# Side-chain changes in a minibinder against an Azospirillum MurR/RpiR family transcriptional regulator

Target sequence: MRNNLSAESVDRAADLLAGARRIEFYGSGNSGTVAQDIQRRFFRLGIPTVAYSDAHVYFVSALSLAPGDAVVAVSSSGGTRDMLEAVQNALSSGAAVVAITRSGSPLAQLATVSLLADVAEDFDIHSPMTSRISHLVLGDILSIAVALRKGDALRERLERHKQALSRHPREQ

Starting minibinder: MSDDDDDFSDRFGGETRRIFRILINAAHKFAFKKLIDKDDLDGALEWLKERNPGIDPKEYREVVIEIMKLTKLL

In silico complex, binder last:
Amino acid sequence: MRNNLSAESVDRAADLLAGARRIEFYGSGNSGTVAQDIQRRFFRLGIPTVAYSDAHVYFVSALSLAPGDAVVAVSSSGGTRDMLEAVQNALSSGAAVVAITRSGSPLAQLATVSLLADVAEDFDIHSPMTSRISHLVLGDILSIAVALRKGDALRERLERHKQALSRHPREQ
Amino acid sequence: MSDDDDDFSDRFGGETRRIFRILINAAHKFAFKKLIDKDDLDGALEWLKERNPGIDPKEYREVVIEIMKLTKLL
């Protein structure tokens, strides 16, 4: 029952992100670090991506979005004014918004699709670190879900990238 | 959604989408993620079988294999 609802949200979020022209990842503080980590997983999927951790920057960036763009908004509380305003700007610009946040929060209610990080029983440790780990796991799941939608063409390209890097290891 | 319901549904059908949702739900469990990361296909299939006894493992085997491949690439 409850797991089916969570999987449906990831499924819908992956549809929106796989079809996006450009994905911007927003988050501040600890959520900013998470947003950057998730963006790094996405940049290899063939979609233009960027992560912004400065609220003034992502507030302004959201105003320049257009239909077909997407935002992934990461916020542990889901109630910060800066994030809600940026998401409002993104939605008004015609972008879709996927939120990674707390259930019942203003952000969860505002976003196009919400991924509720407090659903997983395996993350029963109550701390800011637990919240960050939960959001990173959702990011991994999202990137795989998007990659599956991109199909064999993407997988073959990723295999070529890995092969090229192993032949020219500049720095690891 | 789109006017075609869902592009993912068109590519994989409704039953495959149900399988995909089961795998998404499993993927955020640390125990299942560890089996995927270790490339333990038999373990992952058994883990899923125990939690989804009404579904033939053949229905999700190929998707699990693809997830294992993508996990190593991403």

None of these binders has been made or assayed, and all structures and binding effects are computed predictions.

## Round 1: D7P, K29Y and K69Q

For D7P, K29Y and K69Q, the predicted call is enhanced binding, and this variant becomes the incumbent. The starting design has no reliable placement on the target. Now binder Y29, in helix 2, rests against target V137, D140 and I141 and hydrogen-bonds to D140. Q69 only grazes target R155, and P7 makes no lasting contact. Tyrosine is the likeliest contributor, since its ring suits the aliphatic pair and its hydroxyl can serve an acid.

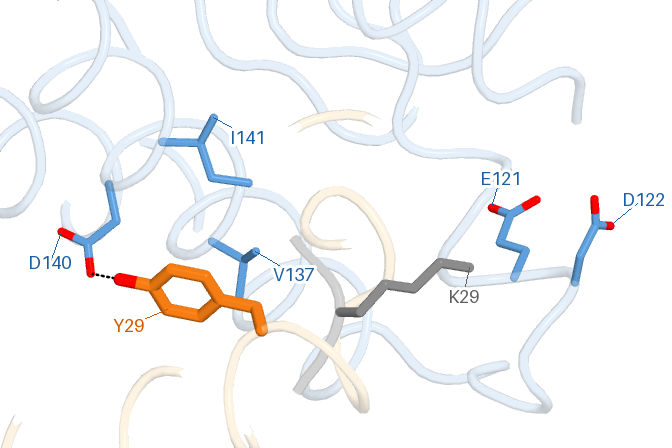
K29Y near target V137, D140 and I141, with the old side chain gray, the new one orange and target residues blue. Each close-up shows one of several predicted models, with close polar atoms joined by dashes; some don't hold up in repeat predictions, and the text doesn't count them.

## Round 2: S9V, R17Q and L74H

With S9V, R17Q and L74H, predicted binding falls sharply, and the incumbent stays. The variant cannot be placed reliably. Binder S9 has no stable contact to lose, but R17 forms a salt bridge with target D11, and the terminal L74 lies against target L45 and L158. Removing the charge or putting a polar ring among leucines could each be responsible.

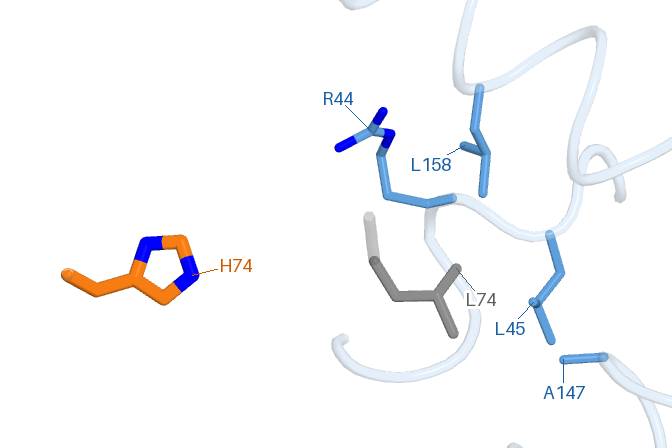
L74H overlaid on the incumbent's pose, near target R44, L45, A147 and L158.

## Round 3: G13R and L73N

The G13R and L73N variant has a tighter modelled grip and becomes the incumbent. In binder helix 1, G13 offers no contact, whereas R13 forms salt bridges with target D11 and D15, despite the nearby positive charge of target R149. N73 keeps leucine's contact with target L158 but gives up target E159 and a backbone hydrogen bond to target R44. Binder L74 also leaves L158. The new ion pairs presumably outweigh these losses.

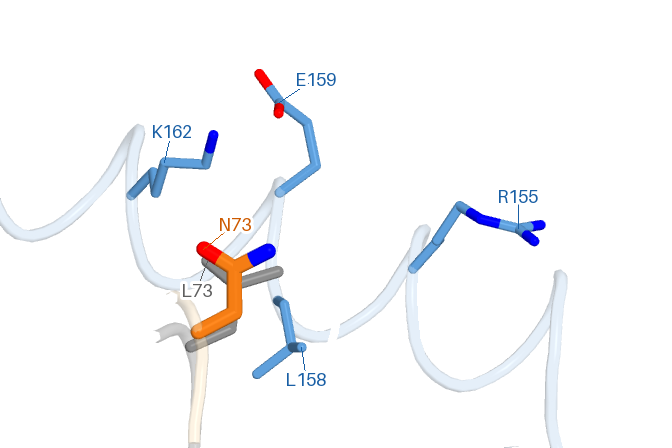
L73N beside target R155, L158, E159 and K162.

## Round 4: F8D, R17Y and L74W

F8D, R17Y and L74W are expected to impair binding and are discarded. Binder D8 loses phenylalanine's contact with target R149. Y17 touches target A7 and E8 but cannot replace the salt bridge to D11. W74 trades target L45 for R41 and I144 while keeping R44. The whole pose shifts, so the cost is hard to assign.

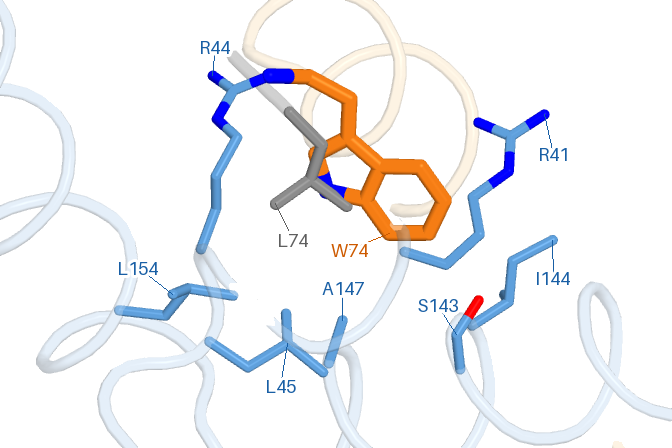
L74W among target R41, R44, L45 and I144.

## Round 5: F8R and I24A

Set against the incumbent, F8R and I24A are at a predicted disadvantage. Binder R8 leaves target R149 but touches L148 and G151, hydrogen-bonds to the L148 backbone and pairs with D152. Binder F12 also reaches L148. In helix 1, however, I24 lies against target S6 and L138, while alanine merely brushes L138 and I141. Lost hydrophobic packing may cost more than the new polar contacts return.

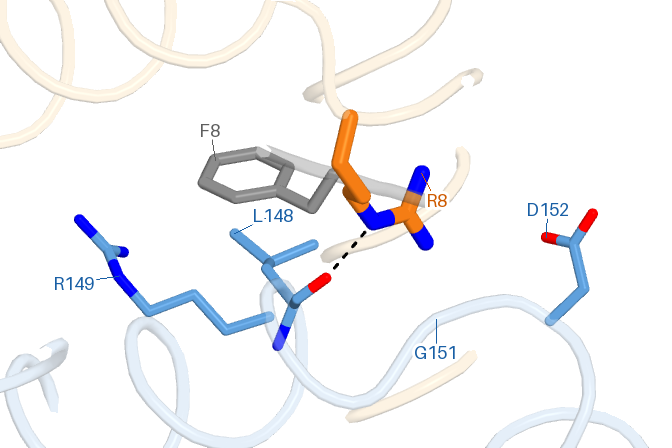
F8R near target L148, R149, G151 and D152.

## Round 6: Y29N and E66F

In the Y29N and E66F variant, the computed interaction is greatly weakened, leaving no dependable pose, and the incumbent stands. Asparagine is probably too small and polar to cover target V137 and I141 as Y29 does. In binder helix 4, E66 touches target L148 and forms a salt bridge with R155, which phenylalanine cannot do. Either loss may matter.

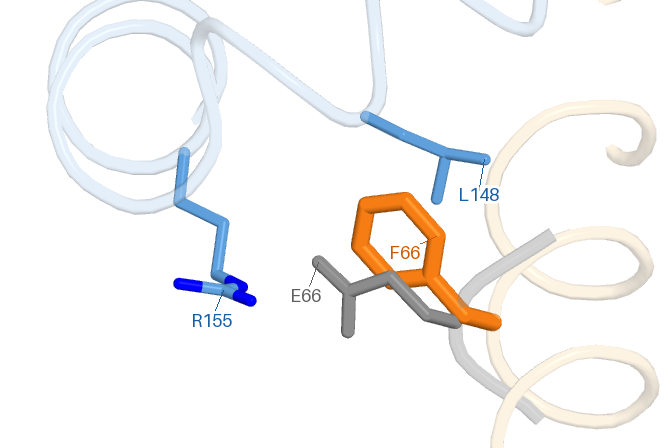
E66F overlaid on the incumbent's pose, near target L148 and R155.

## Round 7: D6E, R17Q and Y29I

For D6E, R17Q and Y29I, the prediction is much reduced binding, and none is kept. Again no reliable pose emerges. Binder D6 has no regular partner, but Q17 lacks the charge that pairs with target D11, and I29, though hydrophobic, has no hydroxyl for target D140. Both positions have figured in earlier losses, never alone.

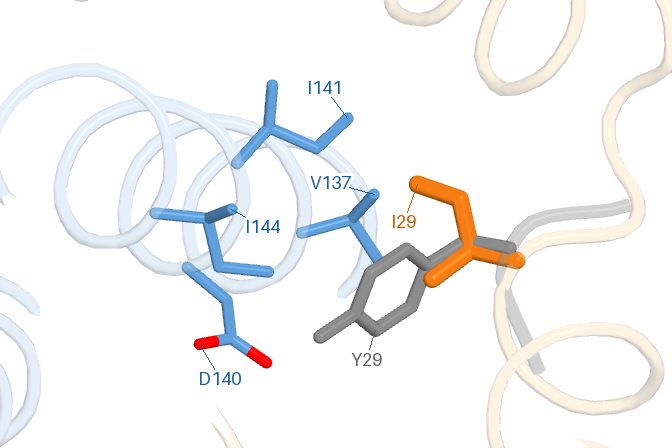
Y29I overlaid on the incumbent's pose, near target V137, D140, I141 and I144.

## Round 8: L70F and N73L

With L70F and N73L, predicted binding goes up, giving a new incumbent. In binder helix 4, L70 reaches only target A147 and L148, while phenylalanine extends to G151, L154, R155 and L158. Restored L73 regains the backbone hydrogen bond to target R44 and meets R155, L158 and E159, and binder L74 returns to L158. Fuller coverage of this largely nonpolar surface apparently outweighs losing the salt bridge between binder E66 and target R155.

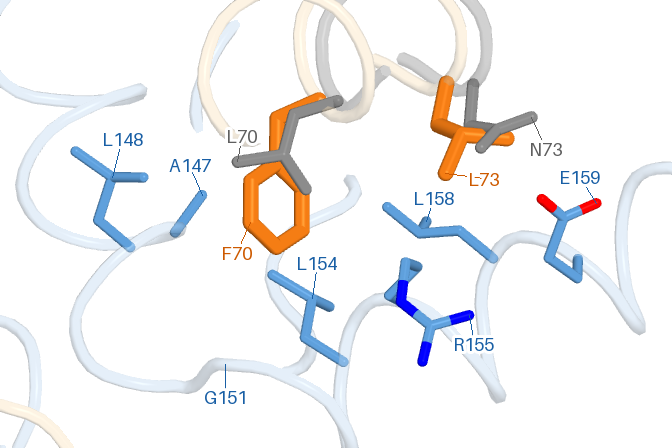
L70F and N73L beside target A147, L148, L154, R155, L158 and E159.

## Round 9: A26G and F70L

The A26G and F70L variant has a looser predicted grip and is dropped. Binder L70 retreats to target A147 and L148, and L73 loses R155. New salt bridges, from binder R21 to target E8 and binder E66 to target R155, do not compensate. This supports a role for the ring at 70, although glycine at 26, a position only marginally touching the target, may also loosen helix 2.

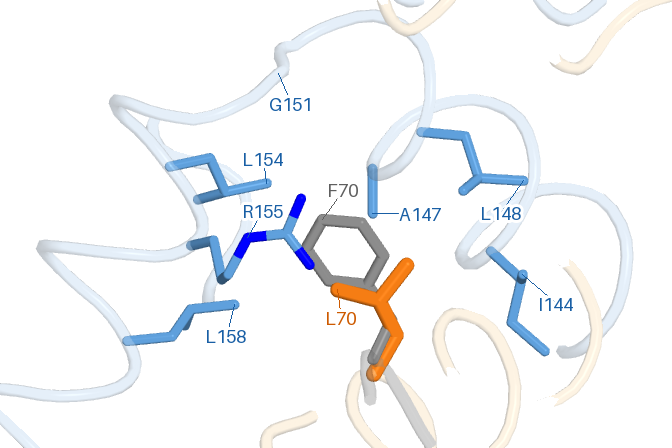
F70L near target A147, L148, L154, R155 and L158.

## Round 10: R13G, F20L and F70W

R13G, F20L and F70W are expected to impair binding severely, so the incumbent remains. Glycine removes the salt bridges to target D11 and D15. Binder F20, in helix 1, covers target I141 and A145, but leucine only skims V10 and I141. W70 keeps phenylalanine's partners except target G151, which points suspicion toward the other changes. Binder F8, I24 and L74 also lose contacts.

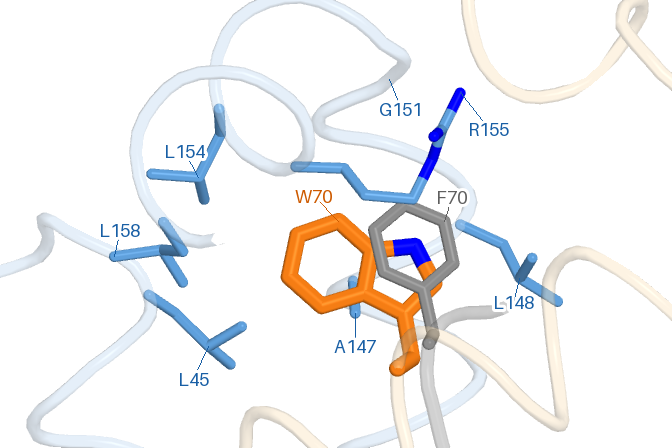
F70W near target A147, L148, L154, R155 and L158.

## Round 11: F12M, R13H and L73I

Between the F12M, R13H and L73I variant and the incumbent, the computed advantage lies heavily with the incumbent. Binder M12 loses target L148, and F8 leaves both L148 and R149. Histidine, short and mostly neutral, makes no salt bridge to target D11 or D15. I73 keeps the backbone bond to target R44 and touches L158, but misses R155 and E159. The damage plausibly accumulates across these sites.

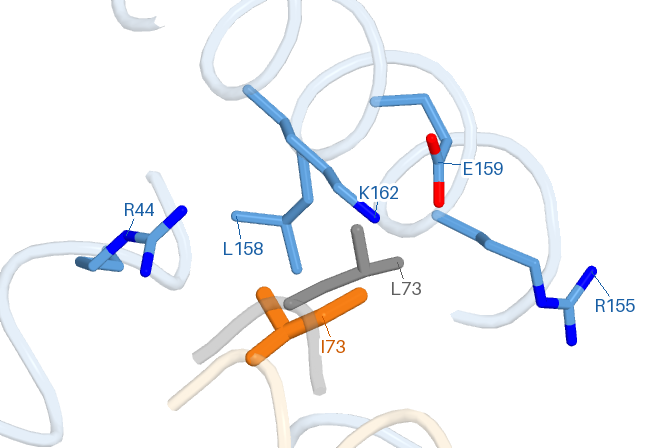
L73I near target R44, R155, L158 and E159.

## Round 12: A26P and E66K

In the A26P and E66K variant, the predicted interaction is strengthened, and both changes are carried forward. Binder A26 hardly reaches target I133 and V137, whereas proline, generally tolerated at the start of a helix, nestles against F123, S134 and V137. E66 touches target L148 but sits near the like-charged D152, and lysine turns that repulsion into a salt bridge. Both changes plausibly help.

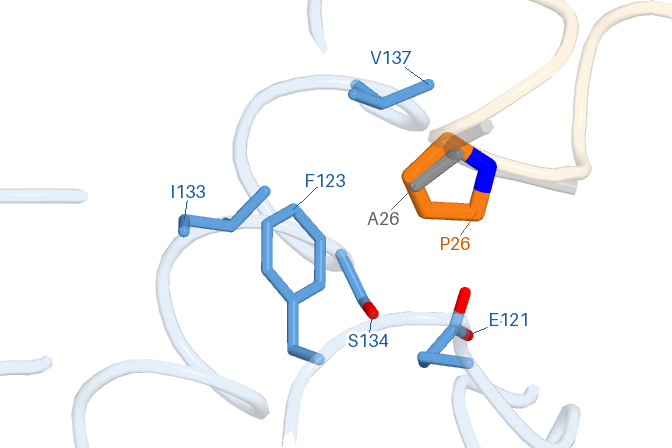
A26P beside target F123, I133, S134 and V137.

## Round 13: F8Q, Y29R and K66M

For F8Q, Y29R and K66M, the predicted call is greatly reduced binding, with no trustworthy pose, and the incumbent holds. The variant removes the ring lying on target L148 and R149 and the charge paired with target D152. Binder R29 could in principle pair with target D140, but seems a poor match for V137 and I141.

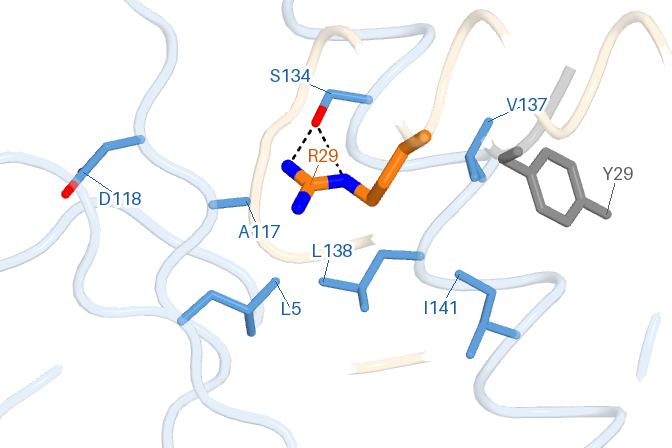
Y29R near target S134, V137, L138 and I141.

## Round 14: F8Y, F20L and N25M

With F8Y, F20L and N25M, predicted binding goes down, and the variant is set aside. Binder Y8 preserves the contacts with target L148 and R149, and M25 gains target D122 where asparagine only brushes A120 and E121. The likely cost is at binder position 20, where phenylalanine spans target I141, I144, A145 and L148, and leucine again scarcely reaches the surface.

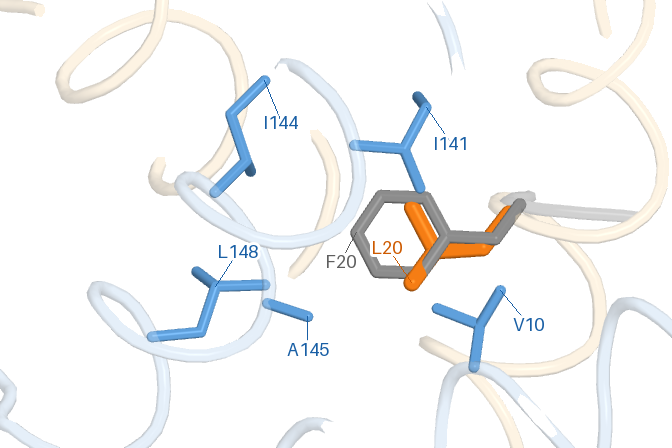
F20L near target V10, I141, I144, A145 and L148.

## Round 15: R13Y and L23Y

The R13Y and L23Y variant has a far looser modelled grip and is not retained. Binder Y13 forfeits the salt bridges to target D11 and D15, and Y23 loses leucine's faint contact with target V137 and I141. Binder F8 also leaves target R149, and I24 exchanges target L138 for L5. Every replacement of R13 accompanies a large loss, suggesting that its charge matters.

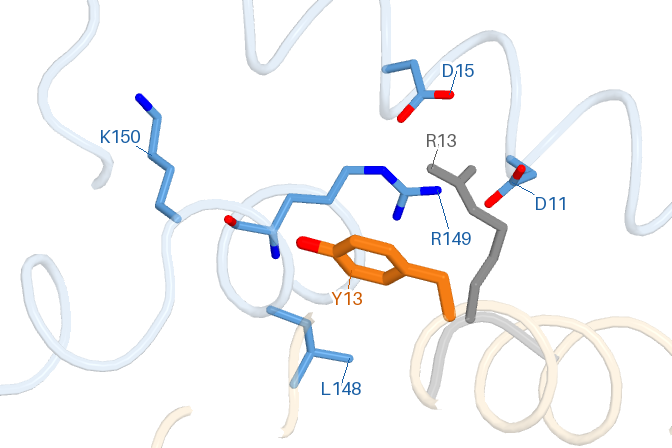
R13Y near target D11, D15 and R149.

## Round 16: R21L and L73A

R21L and L73A are expected to impair binding, and the incumbent is unchanged. Binder L21 touches target N3, N4 and A7 but lacks arginine's hydrogen bond to N4. A73 keeps the backbone bond to target R44 and contact with L158, but no longer reaches E159. Either loss could outweigh the contact that binder I67 gains with target L148.

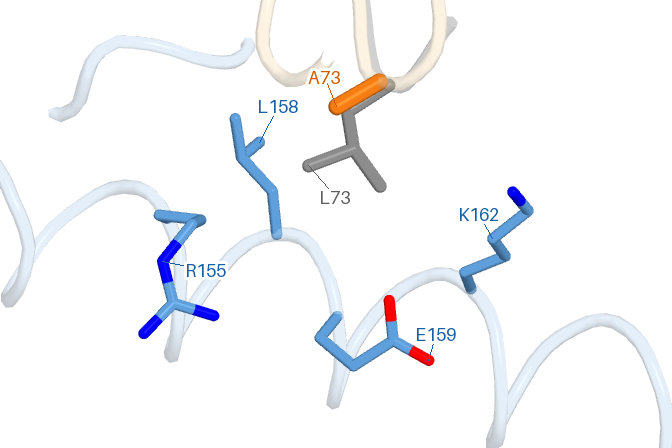
L73A near target R155, L158, E159 and K162.

## Round 17: M1N, N52D and T71M

Against the incumbent, M1N, N52D and T71M hold the predicted advantage and are adopted. Binder loop positions 1 and 52 make no lasting target contact before or after, so contacts cannot explain any effect they have. In helix 4, T71 just reaches target I144, while the longer, nonpolar methionine settles against it and is the likeliest contributor. Elsewhere, binder R21 gains packing against target N4, and L74 loses its packing against R44.

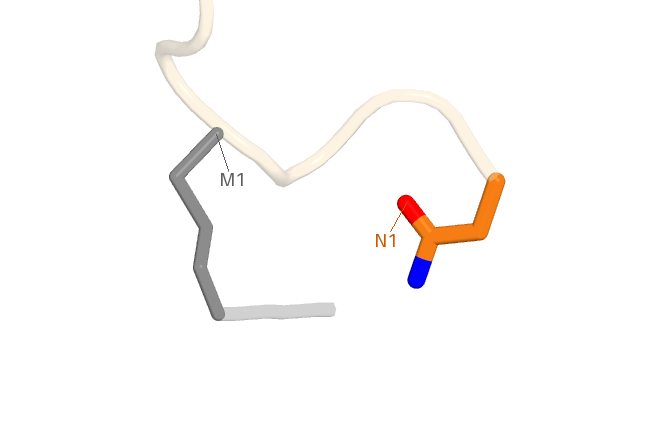
M1N, with the old binder overlaid on the new pose and no target residue close enough to draw.

## The resulting design

The round 17 variant is the best overall, with a confidently modelled interface and far better predicted binding than the start. It carries M1N, D7P, G13R, A26P, K29Y, N52D, E66K, K69Q, L70F and T71M.

Final sequence: NSDDDDPFSDRFRGETRRIFRILINPAHYFAFKKLIDKDDLDGALEWLKERDPGIDPKEYREVVIKIMQFMKLL

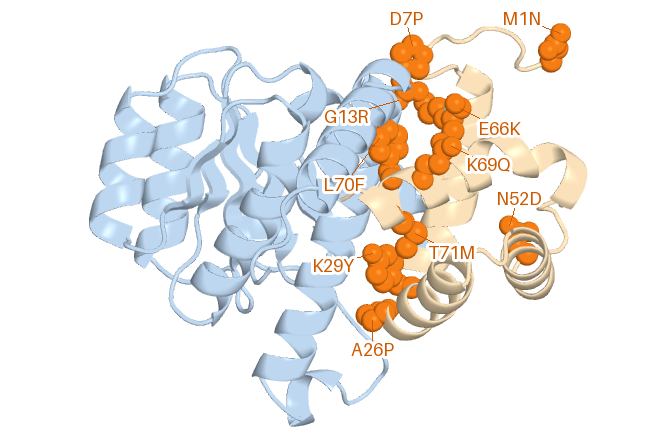
The final complex, with the target pale blue, the binder pale orange and side chains that differ from the start as orange spheres.

## What the target wants from a binder

Since no change is tested alone, these preferences are inferences. The predictions favor broad hydrophobic coverage of the target from V137 to L158. Binder Y29 covers target V137 and I141 while hydrogen-bonding to D140, F20 covers I141 and A145, and F70 spans A147, L148, L154, R155 and L158. Around these rings, they favor aliphatic side chains at binder positions 24, 71, 73 and 74, proline at 26, and an aromatic at 8 for target L148 and R149.

They also favor positive charges facing the target's acids: binder R13 for D11 and D15, R17 for D11, and K66 for D152. They argue against neutralizing those arginines, replacing Y29, shrinking F20, I24 or F70, and placing an acid beside target D152. Contacts gained elsewhere often fail to repay such losses.